Student: The target is an alcohol dehydrogenase-like C-terminal domain-containing protein from Burkholderiales, possibly just one domain of it.

Target sequence: MDGGVAGKRVLVAGGAGAVGHYAVQMAKLAGAAQVIATVSGDEKAALAKAAGADVTINYKASDLTAAVLEATGGSGVDRIIEVDFGANAAKDIAMLKPEGDLVVYGSSSPEVAIPFFPSILKNIRLRFFIVYNLSPEDRKAALSGLTALLQDNALIHNIAARLPLDRITEAHELVESGKAVGNIVLSID

Starting minibinder, 63 residues: SKLERHPDVTILKREDGYLDVDIKGYLGRVFKIAEEEGRTLYYLDSQSKKYPFAFNPFLIEER

Co-folded model of the target and the binder:
Amino acid sequence: MDGGVAGKRVLVAGGAGAVGHYAVQMAKLAGAAQVIATVSGDEKAALAKAAGADVTINYKASDLTAAVLEATGGSGVDRIIEVDFGANAAKDIAMLKPEGDLVVYGSSSPEVAIPFFPSILKNIRLRFFIVYNLSPEDRKAALSGLTALLQDNALIHNIAARLPLDRITEAHELVESGKAVGNIVLSID
Amino acid sequence: SKLERHPDVTILKREDGYLDVDIKGYLGRVFKIAEEEGRTLYYLDSQSKKYPFAFNPFLIEER
């Protein structure tokens, strides 16, 4: 949980995905004034709404930037939680309010061009993180928060598949296919 | 733990708060996130072989 969303408008890219589904819930539980989730279809829209999204936008069926601006009264969002920076960087900048935060944890491309002029004019804050390399302090805070929510049963879980651990190759292929809705669980019995 | 004893798991490094692992050739970092009676839940951030700059998130459920 990347704190500081209380009272803010937050967009979660891929709001029915493995990370996005929890990001929607955590943002809502942390007091976000509006949570907008982007999805690729109606089933995913329903899941994102069940997770607490106030607005869902099917980015395959509509002009995402226009829809987000309309949903925010023309002003845009305060924060975007982004799963695919390679596909979405320019749209993210367009959808952010001045002083907006763009928090990136994934990308379909190893290198991404961003629109310099709009970004500097808005004083955009761009942050990348990977759970793998979180600082010890940030990791402890994130794990403690997640553990508390799990212990309170405050979270809804979407399981796309359950596979034995020895089928981890298949699990990677499923995530990489883009077809998974929710989390993949690897079981050890 | 059953994770640490699993035949397909090699523990590369033990640190405070996580394990660096190799699971059937997939490098990753494992974090314990919840523990209940008879169940332990971990988060695995595992490097993609197809996209080596990317990590795929998984949950590991140990019973």
């Amino acid at each position: 949980m990347d704190g500081g969303v209380a009272g803010k408008r937050v967009l979660v890219a891929g709001g029915a995905g493995a990370v996005g589904h929890y990001a929607v819930q955590m943002a809502k539980l942390a007091g976000a004034a509006q949570v907008i989730a982007t999805v690729s279809g109606d089933e995913k829209a329903a899941l994102a709404k069940a997770a607490g999204a106030d607005v869902t936008i099917n980015y395959k069926a509509s002009d995402l930037t226009a829809a987000v601006l309309e949903a925010t009264g023309g002003s845009g969002v305060d924060r975007i939680i982004e799963v695919d920076f390679g596909a979405n960087a320019a749209k993210d900048i367009a959808m952010l309010k001045p002083e907006g935060d763009l928090v990136v944890y994934g990308s379909s491309s190893p290198e991404v061009a961003i629109p310099f002029f709009p970004s500097i004019l808005k004083n955009i804050r761009l942050r990348f993180f990977i759970v793998y390399n979180l600082s010890p302090e940030d990791r402890k805070a994130a794990l403690s928060g997640l553990t508390a929510l799990l212990q309170d049963n405050a979270l809804i879980h979407n399981i796309a598949a359950r596979l034995p651990l020895d089928r981890i190759t298949e699990a990677h292929e499923l995530v990489e296919s883009g077809k998974a809705v929710g989390n993949i669980v690897l079981s050890i019995d | 733990s059953k994770l640490e004893r699993h035949p397909d798991v090699t523990i590369l490094k033990r640190e405070d708060g996580y394990l660096d692992v190799d699971i059937k050739g997939y490098l990753g970092r494992v974090f314990k996130i919840a523990e209940e009676e008879g169940r332990t839940l971990y988060y695995l951030d595992s490097q993609s072989k197809k996209y080596p700059f990317a990590f795929n998130p998984f949950l590991i459920e140990e019973r």

Where does the binder sit?

Tutor: Its last strand pairs with the target strand spanning I184 to I188. Its side chains also reach the target helix bearing I168, H172 and E176, the loop from I130 to N133, and the helix bearing R139 and L143. The structures are computed, as is every verdict on whether binding rises, falls or holds; nothing is measured.

Student: The first variant combines Y26L, Y51F, A54L and N56Y. Y26 rests on target I168, T169 and H172, Y51 on E176, and N56 hydrogen-bonds to H172 and E176. A54 has no stable contact. What happens?

Tutor: Predicted binding is improved, and all four carry forward. L26 keeps the same partners, F51 lets go, and L54 grazes target S107. Y56 lies against target H172, V175 and E176, still hydrogen-bonding to E176. Its ring may cover the helix better, though no substitution can be credited alone.

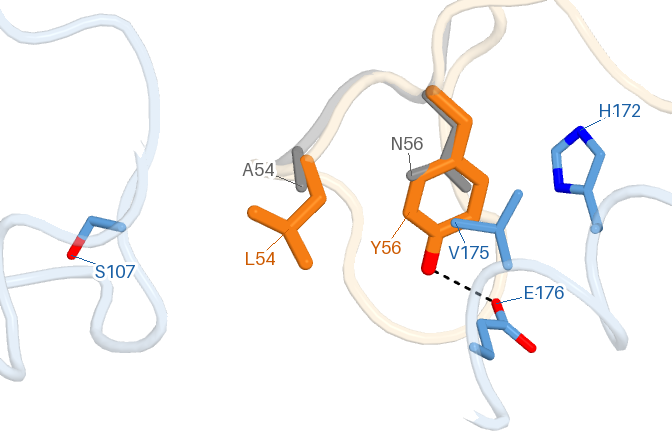
N56Y and A54L near target S107, H172, V175 and E176, with old side chains gray, new ones orange and target residues blue. Each close-up shows one of several predicted models, with close polar atoms joined by dashes; only those that persist from model to model count as bonds in the text.

Student: What about G28L, where a strand glycine just brushes target Y132?

Tutor: It is inferior by the score to the best design so far. Leucine reaches target I168, but binder K24 loses its hydrogen bond to the D166 backbone and L26 leaves T169. The added bulk may displace its neighbors.

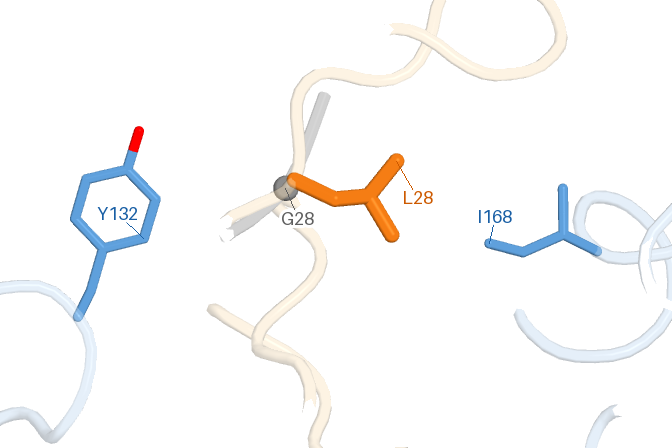
G28L with target Y132 and I168.

Student: Take F31V, K50M, F55A and E61D. F31 packs against target V131, R139 and L143, and F55 against I130 and Y132. K50 skims E176, and E61 forms a salt bridge with R162.

Tutor: These are expected to reduce affinity. D61 keeps the bridge and M50 remains marginal, but V31 trades target R139 and L143 for Y132, and A55 loses its contacts. Shrinking two aromatic rings probably leaves hydrophobic surface uncovered.

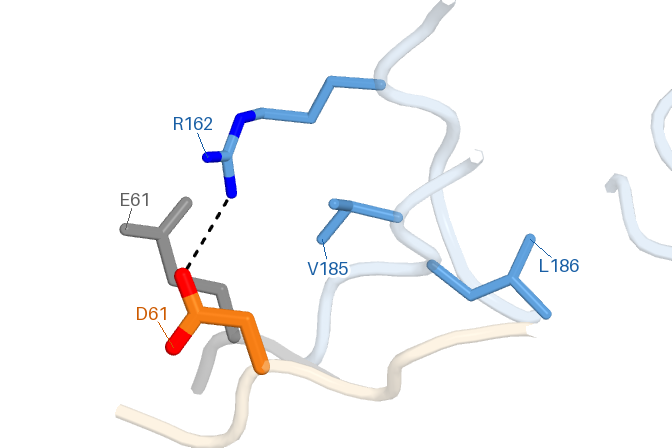
E61D with target R162, V185 and L186.

Student: And Y18E, F31L, F53H and F58Y? Y18 leans on target R139, F31 spans V131, R139 and L143, and F53 covers S108 to P110. F58 nestles among A171, H172, V175, I184 and L186.

Tutor: Predicted binding is reduced. E18 gains a salt bridge to target R139, while H53 and Y58 hydrogen-bond to the backbone at S108 and H172. However, L31 retains only R139. The new polar contacts may not repay the lost packing and the cost of shedding water.

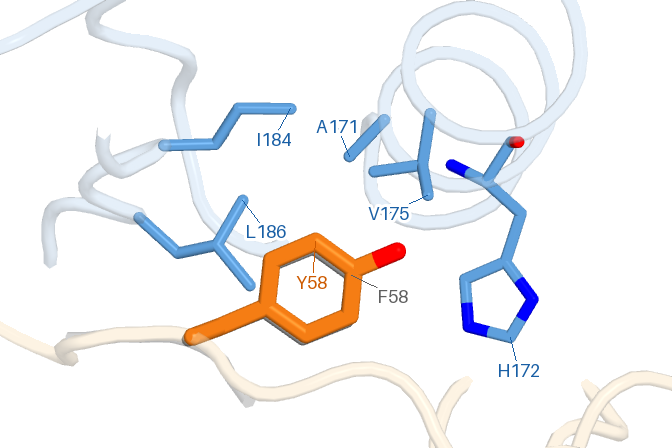
F58Y with target A171, H172, V175, I184 and L186.

Student: How do L26Y, T40I, D45P and P57S fare? L26 touches target I168, T169 and H172, and D45 hydrogen-bonds to the Y132 backbone. P57 grazes A18 and V19, while T40 has no lasting contact.

Tutor: That variant is far inferior by the score. Y26 keeps the same partners, and I40 and S57 hold nothing. P45 shifts to target H172, and binder F31 and Y43 both lose V131. Proline lacks a backbone NH and may distort this strand, though it is only one suspect.

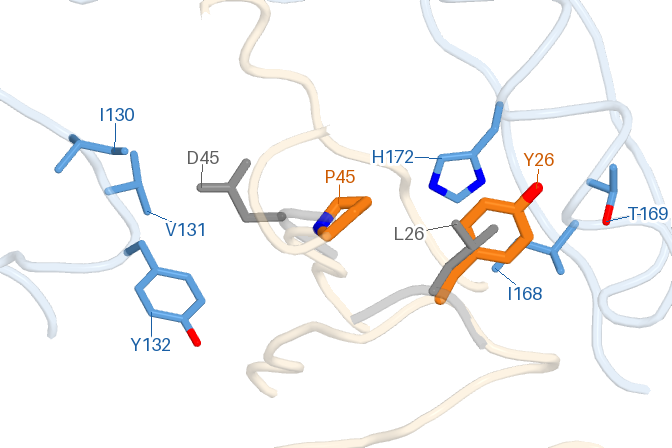
L26Y and D45P with target I130, V131, Y132, I168, T169 and H172.

Student: Consider D8E with L59V. D8 sits near the like-charged target D166. L59 packs against N183 and V185 while its backbone pairs with I184 and L186.

Tutor: The pair is expected to reduce affinity. E8 stays negative and scarcely reaches target D166. V59 keeps the strand pairing but loses the side-chain packing, plausibly because it is too short.

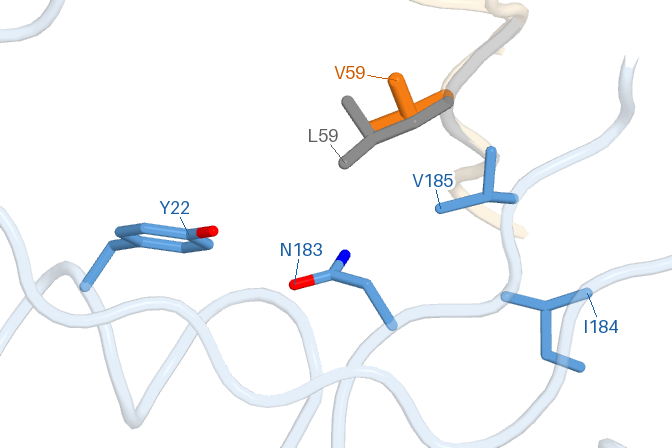
L59V with target Y22, N183, I184 and V185.

Student: What of G17D, I23V, R29F and F58P? G17 brushes target R139, I23 meets L165 and I168, R29 hydrogen-bonds to Y132 and N133, and F58 sits between the H172 helix and the I184 strand.

Tutor: Predicted binding is sharply reduced, and the binder can no longer be placed reliably. With no contacts to read, I can only suspect F58P, which removes a large ring and puts proline in the pairing strand.

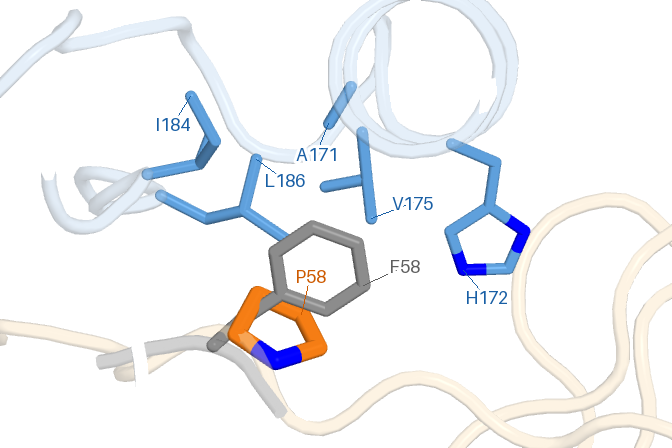
F58P with target A171, H172, V175, I184 and L186.

Student: Next come E36L and D45V, both in strands. E36 has no steady partner, and D45 lies against target Y132, hydrogen-bonding to its backbone.

Tutor: Together they are superior by the score, and both are kept. L36 meets target Q151, and V45 packs against V131 and Y132. Valine suits a strand and probably matches this greasy patch better than a charge does, though either substitution could be responsible.

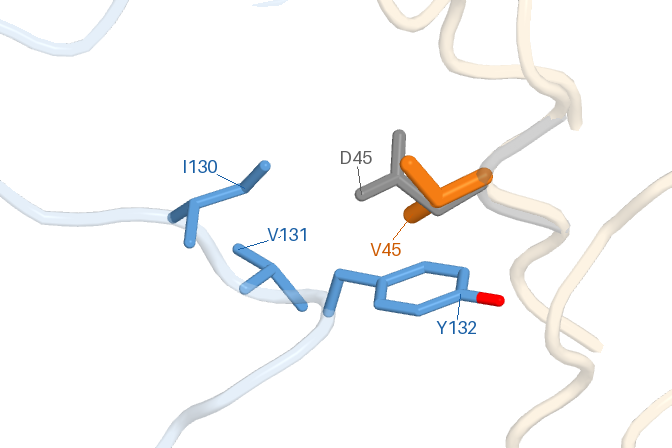
D45V with target I130, V131 and Y132.

Student: What does T40I do alone? That strand threonine makes no stable target contact.

Tutor: Predicted binding is improved, so it joins the best design so far. I40 has no partner either, although binder I60 regains a contact with target L165. The contacts don't really explain the gain; isoleucine may steady the binder's sheet. Its earlier appearance in a losing combination evidently said little about it.

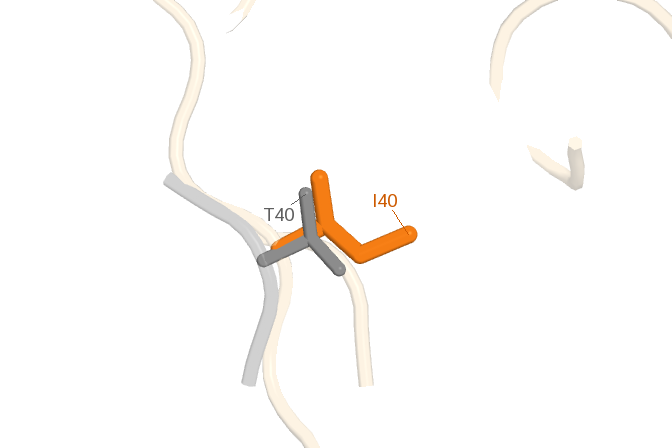
T40I, with no target residue close enough to draw.

Student: And L59K, replacing the leucine against target N183 and V185?

Tutor: It is expected to reduce affinity greatly. K59 keeps the backbone pairing and target V185, and even hydrogen-bonds to target Y22 and H157, but it leaves N183. Partly burying a charge may cost more than those bonds return. Valine also lost N183, which suggests leucine's shape matters.

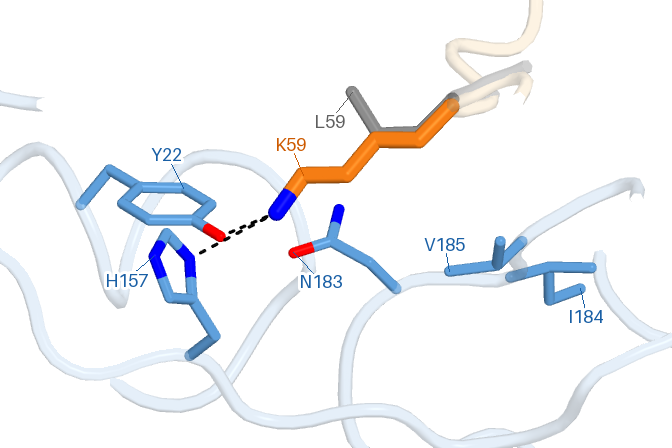
L59K with target Y22, H157, N183, I184 and V185.

Student: Suppose we combine K2Y, S48I, F53Y and R63Y. K2 holds target I188 and D189, S48 hydrogen-bonds to E176, F53 covers S108 to P110, and R63 pairs with the I188 backbone.

Tutor: By the score, that is far inferior. Y63 keeps the pairing, but Y2 barely reaches its partners and Y53 loses target S108. I48 swaps its hydrogen bond for packing on the H172 helix. Binder Y43 and V45 also leave target V131, so the larger side chains may unseat the sheet.

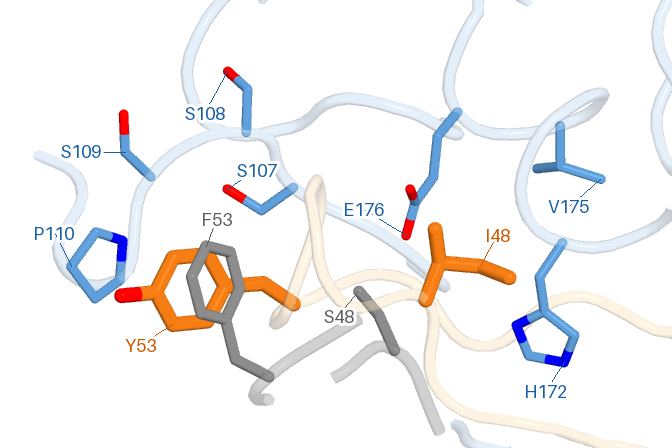
F53Y and S48I with target S107 to P110, H172, V175 and E176.

Student: How about G28P, at the glycine that skims target Y132?

Tutor: Predicted binding is reduced. P28 has no steady contact, and binder L26 loses target T169, as it did with G28L. Both results suggest this position needs glycine's small size or backbone freedom.

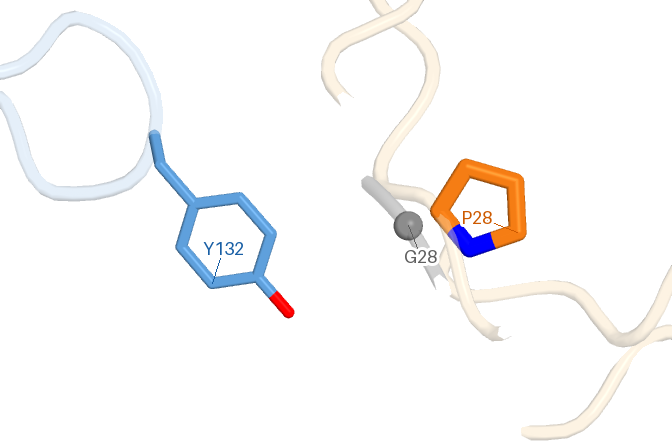
G28P with target Y132.

Student: Now K24R, Y43P, K50L and E61N. K24 lies against target D166 and I168, Y43 touches V131, K50 grazes E176, and E61 bridges to R162.

Tutor: The variant is expected to reduce affinity severely, and it has no trustworthy binding position. Another strand proline and the removal of the charge facing target R162 are plausible causes, but they can't be separated from the rest.

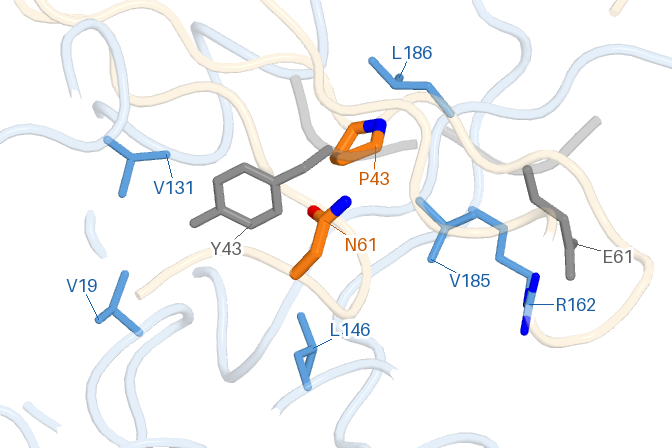
E61N and Y43P, laid onto the earlier design's pose, with target V19, V131, L146, R162, V185 and L186.

Student: What about L3V? That loop leucine rests on target I188.

Tutor: It comes out inferior by the score. V3 still touches target I188, but binder E62 loses that residue and I60 loses L165. The shorter side chain may loosen the cluster where the binder's two ends meet.

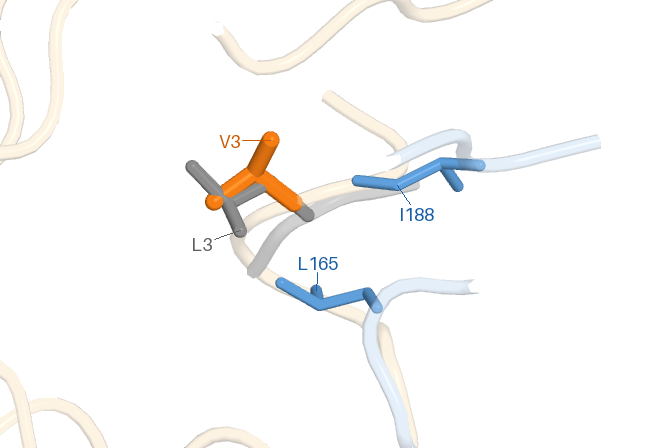
L3V with target L165 and I188.

Student: And E61F alone? The glutamate bridges to target R162, and its backbone pairs with L186 and I188.

Tutor: Predicted binding is reduced. The pairing survives, but the salt bridge goes and the ring finds no packing to replace it. A negative charge probably suits this spot opposite an arginine.

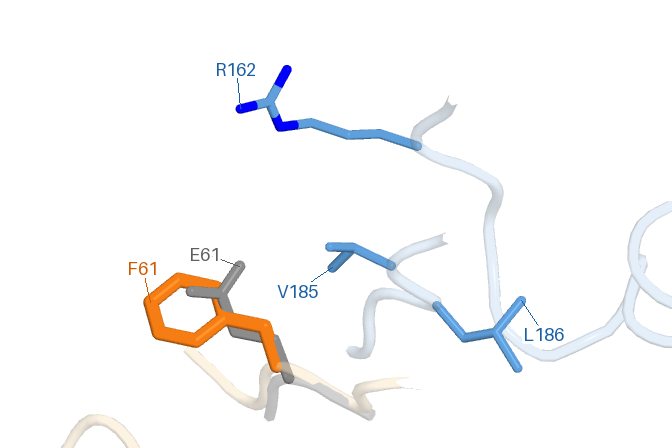
E61F with target R162, V185 and L186.

Student: Take L41K with F55I. L41 just reaches target L150, and F55 lies across I130 and Y132.

Tutor: Here predicted binding is greatly reduced. K41 has no stable contact, and I55 keeps target I130 but loses Y132. As with F55A, the missing ring may matter, though lysine could also disturb the binder's sheet.

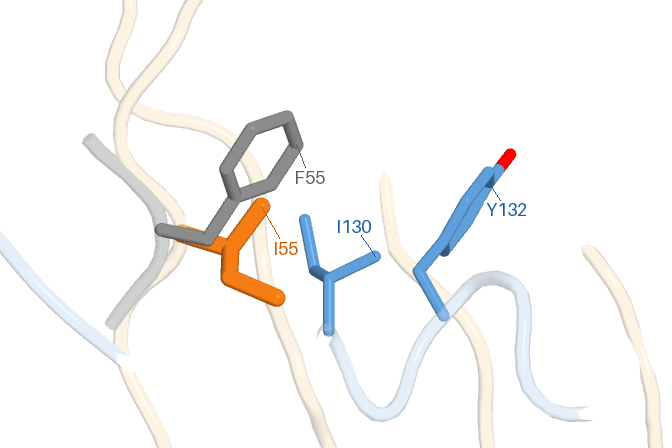
F55I with target I130 and Y132.

Student: What does L3M do to the leucine's contact with target I188?

Tutor: The substitution is expected to reduce affinity. M3 keeps that contact, but binder K2 no longer packs against target I188. Since valine also fell short, this corner seems to prefer leucine's particular shape.

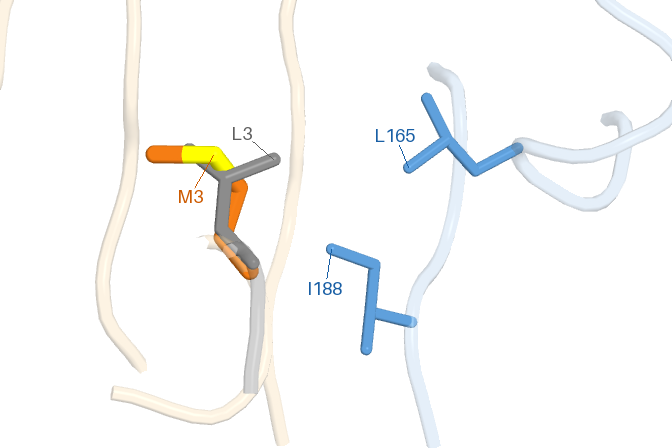
L3M with target L165 and I188.

Student: And D8L, at the aspartate near the negative target D166?

Tutor: It is inferior by the score. L8 packs against target D166, while binder K24 gains a backbone hydrogen bond there but loses its packing on D166 and I168. Removing the repulsion isn't enough, perhaps because leucine is a poor neighbor for a carboxylate.

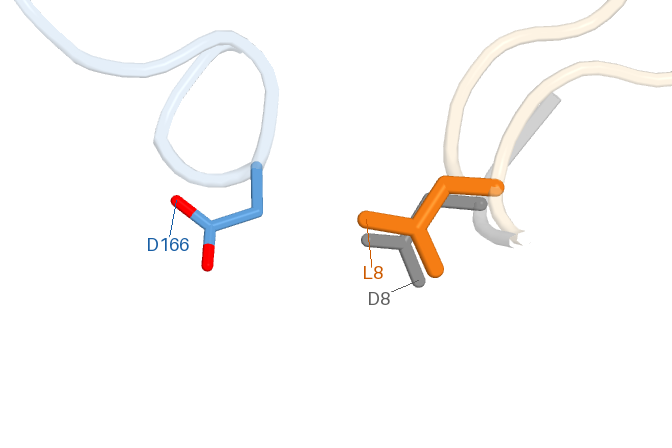
D8L with target D166.

Student: Which design is best overall?

Tutor: The one carrying Y26L, E36L, T40I, D45V, Y51F, A54L and N56Y. It is far superior to the start by the score, with a confidently modelled interface.

Final sequence: SKLERHPDVTILKREDGYLDVDIKGLLGRVFKIAELEGRILYYLVSQSKKFPFLFYPFLIEER

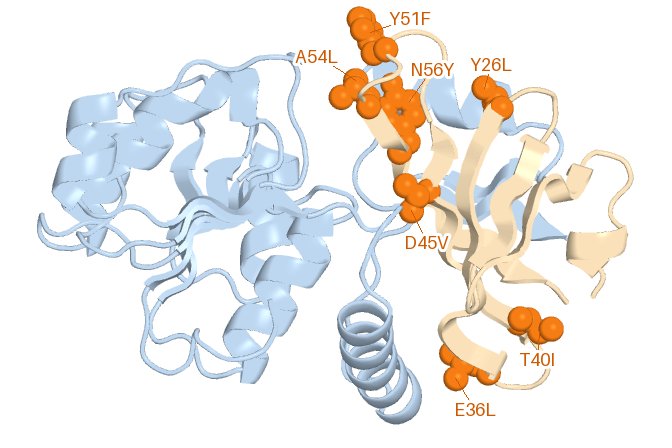
The whole final complex, with the target pale blue, the binder pale orange and side chains that differ from the start as orange spheres.

Student: So what does this target want from a binder?

Tutor: The predictions favor a strand that pairs with target I184 to I188, with leucine at binder position 59 and an acid at 61 facing R162. They also favor leucine at 3 against target I188, glycine at 28 and isoleucine at 40.

With less certainty, since these changed only in combinations, they favor F58 and Y56 against the target's H172 helix, and F31, V45 and F55 over its I130 to Y132 loop.

They disfavor prolines introduced into strands, smaller replacements for those rings, lysine at 59 and leucine at 8. Extra hydrogen bonds that come at the expense of packing also tend to lower predicted binding.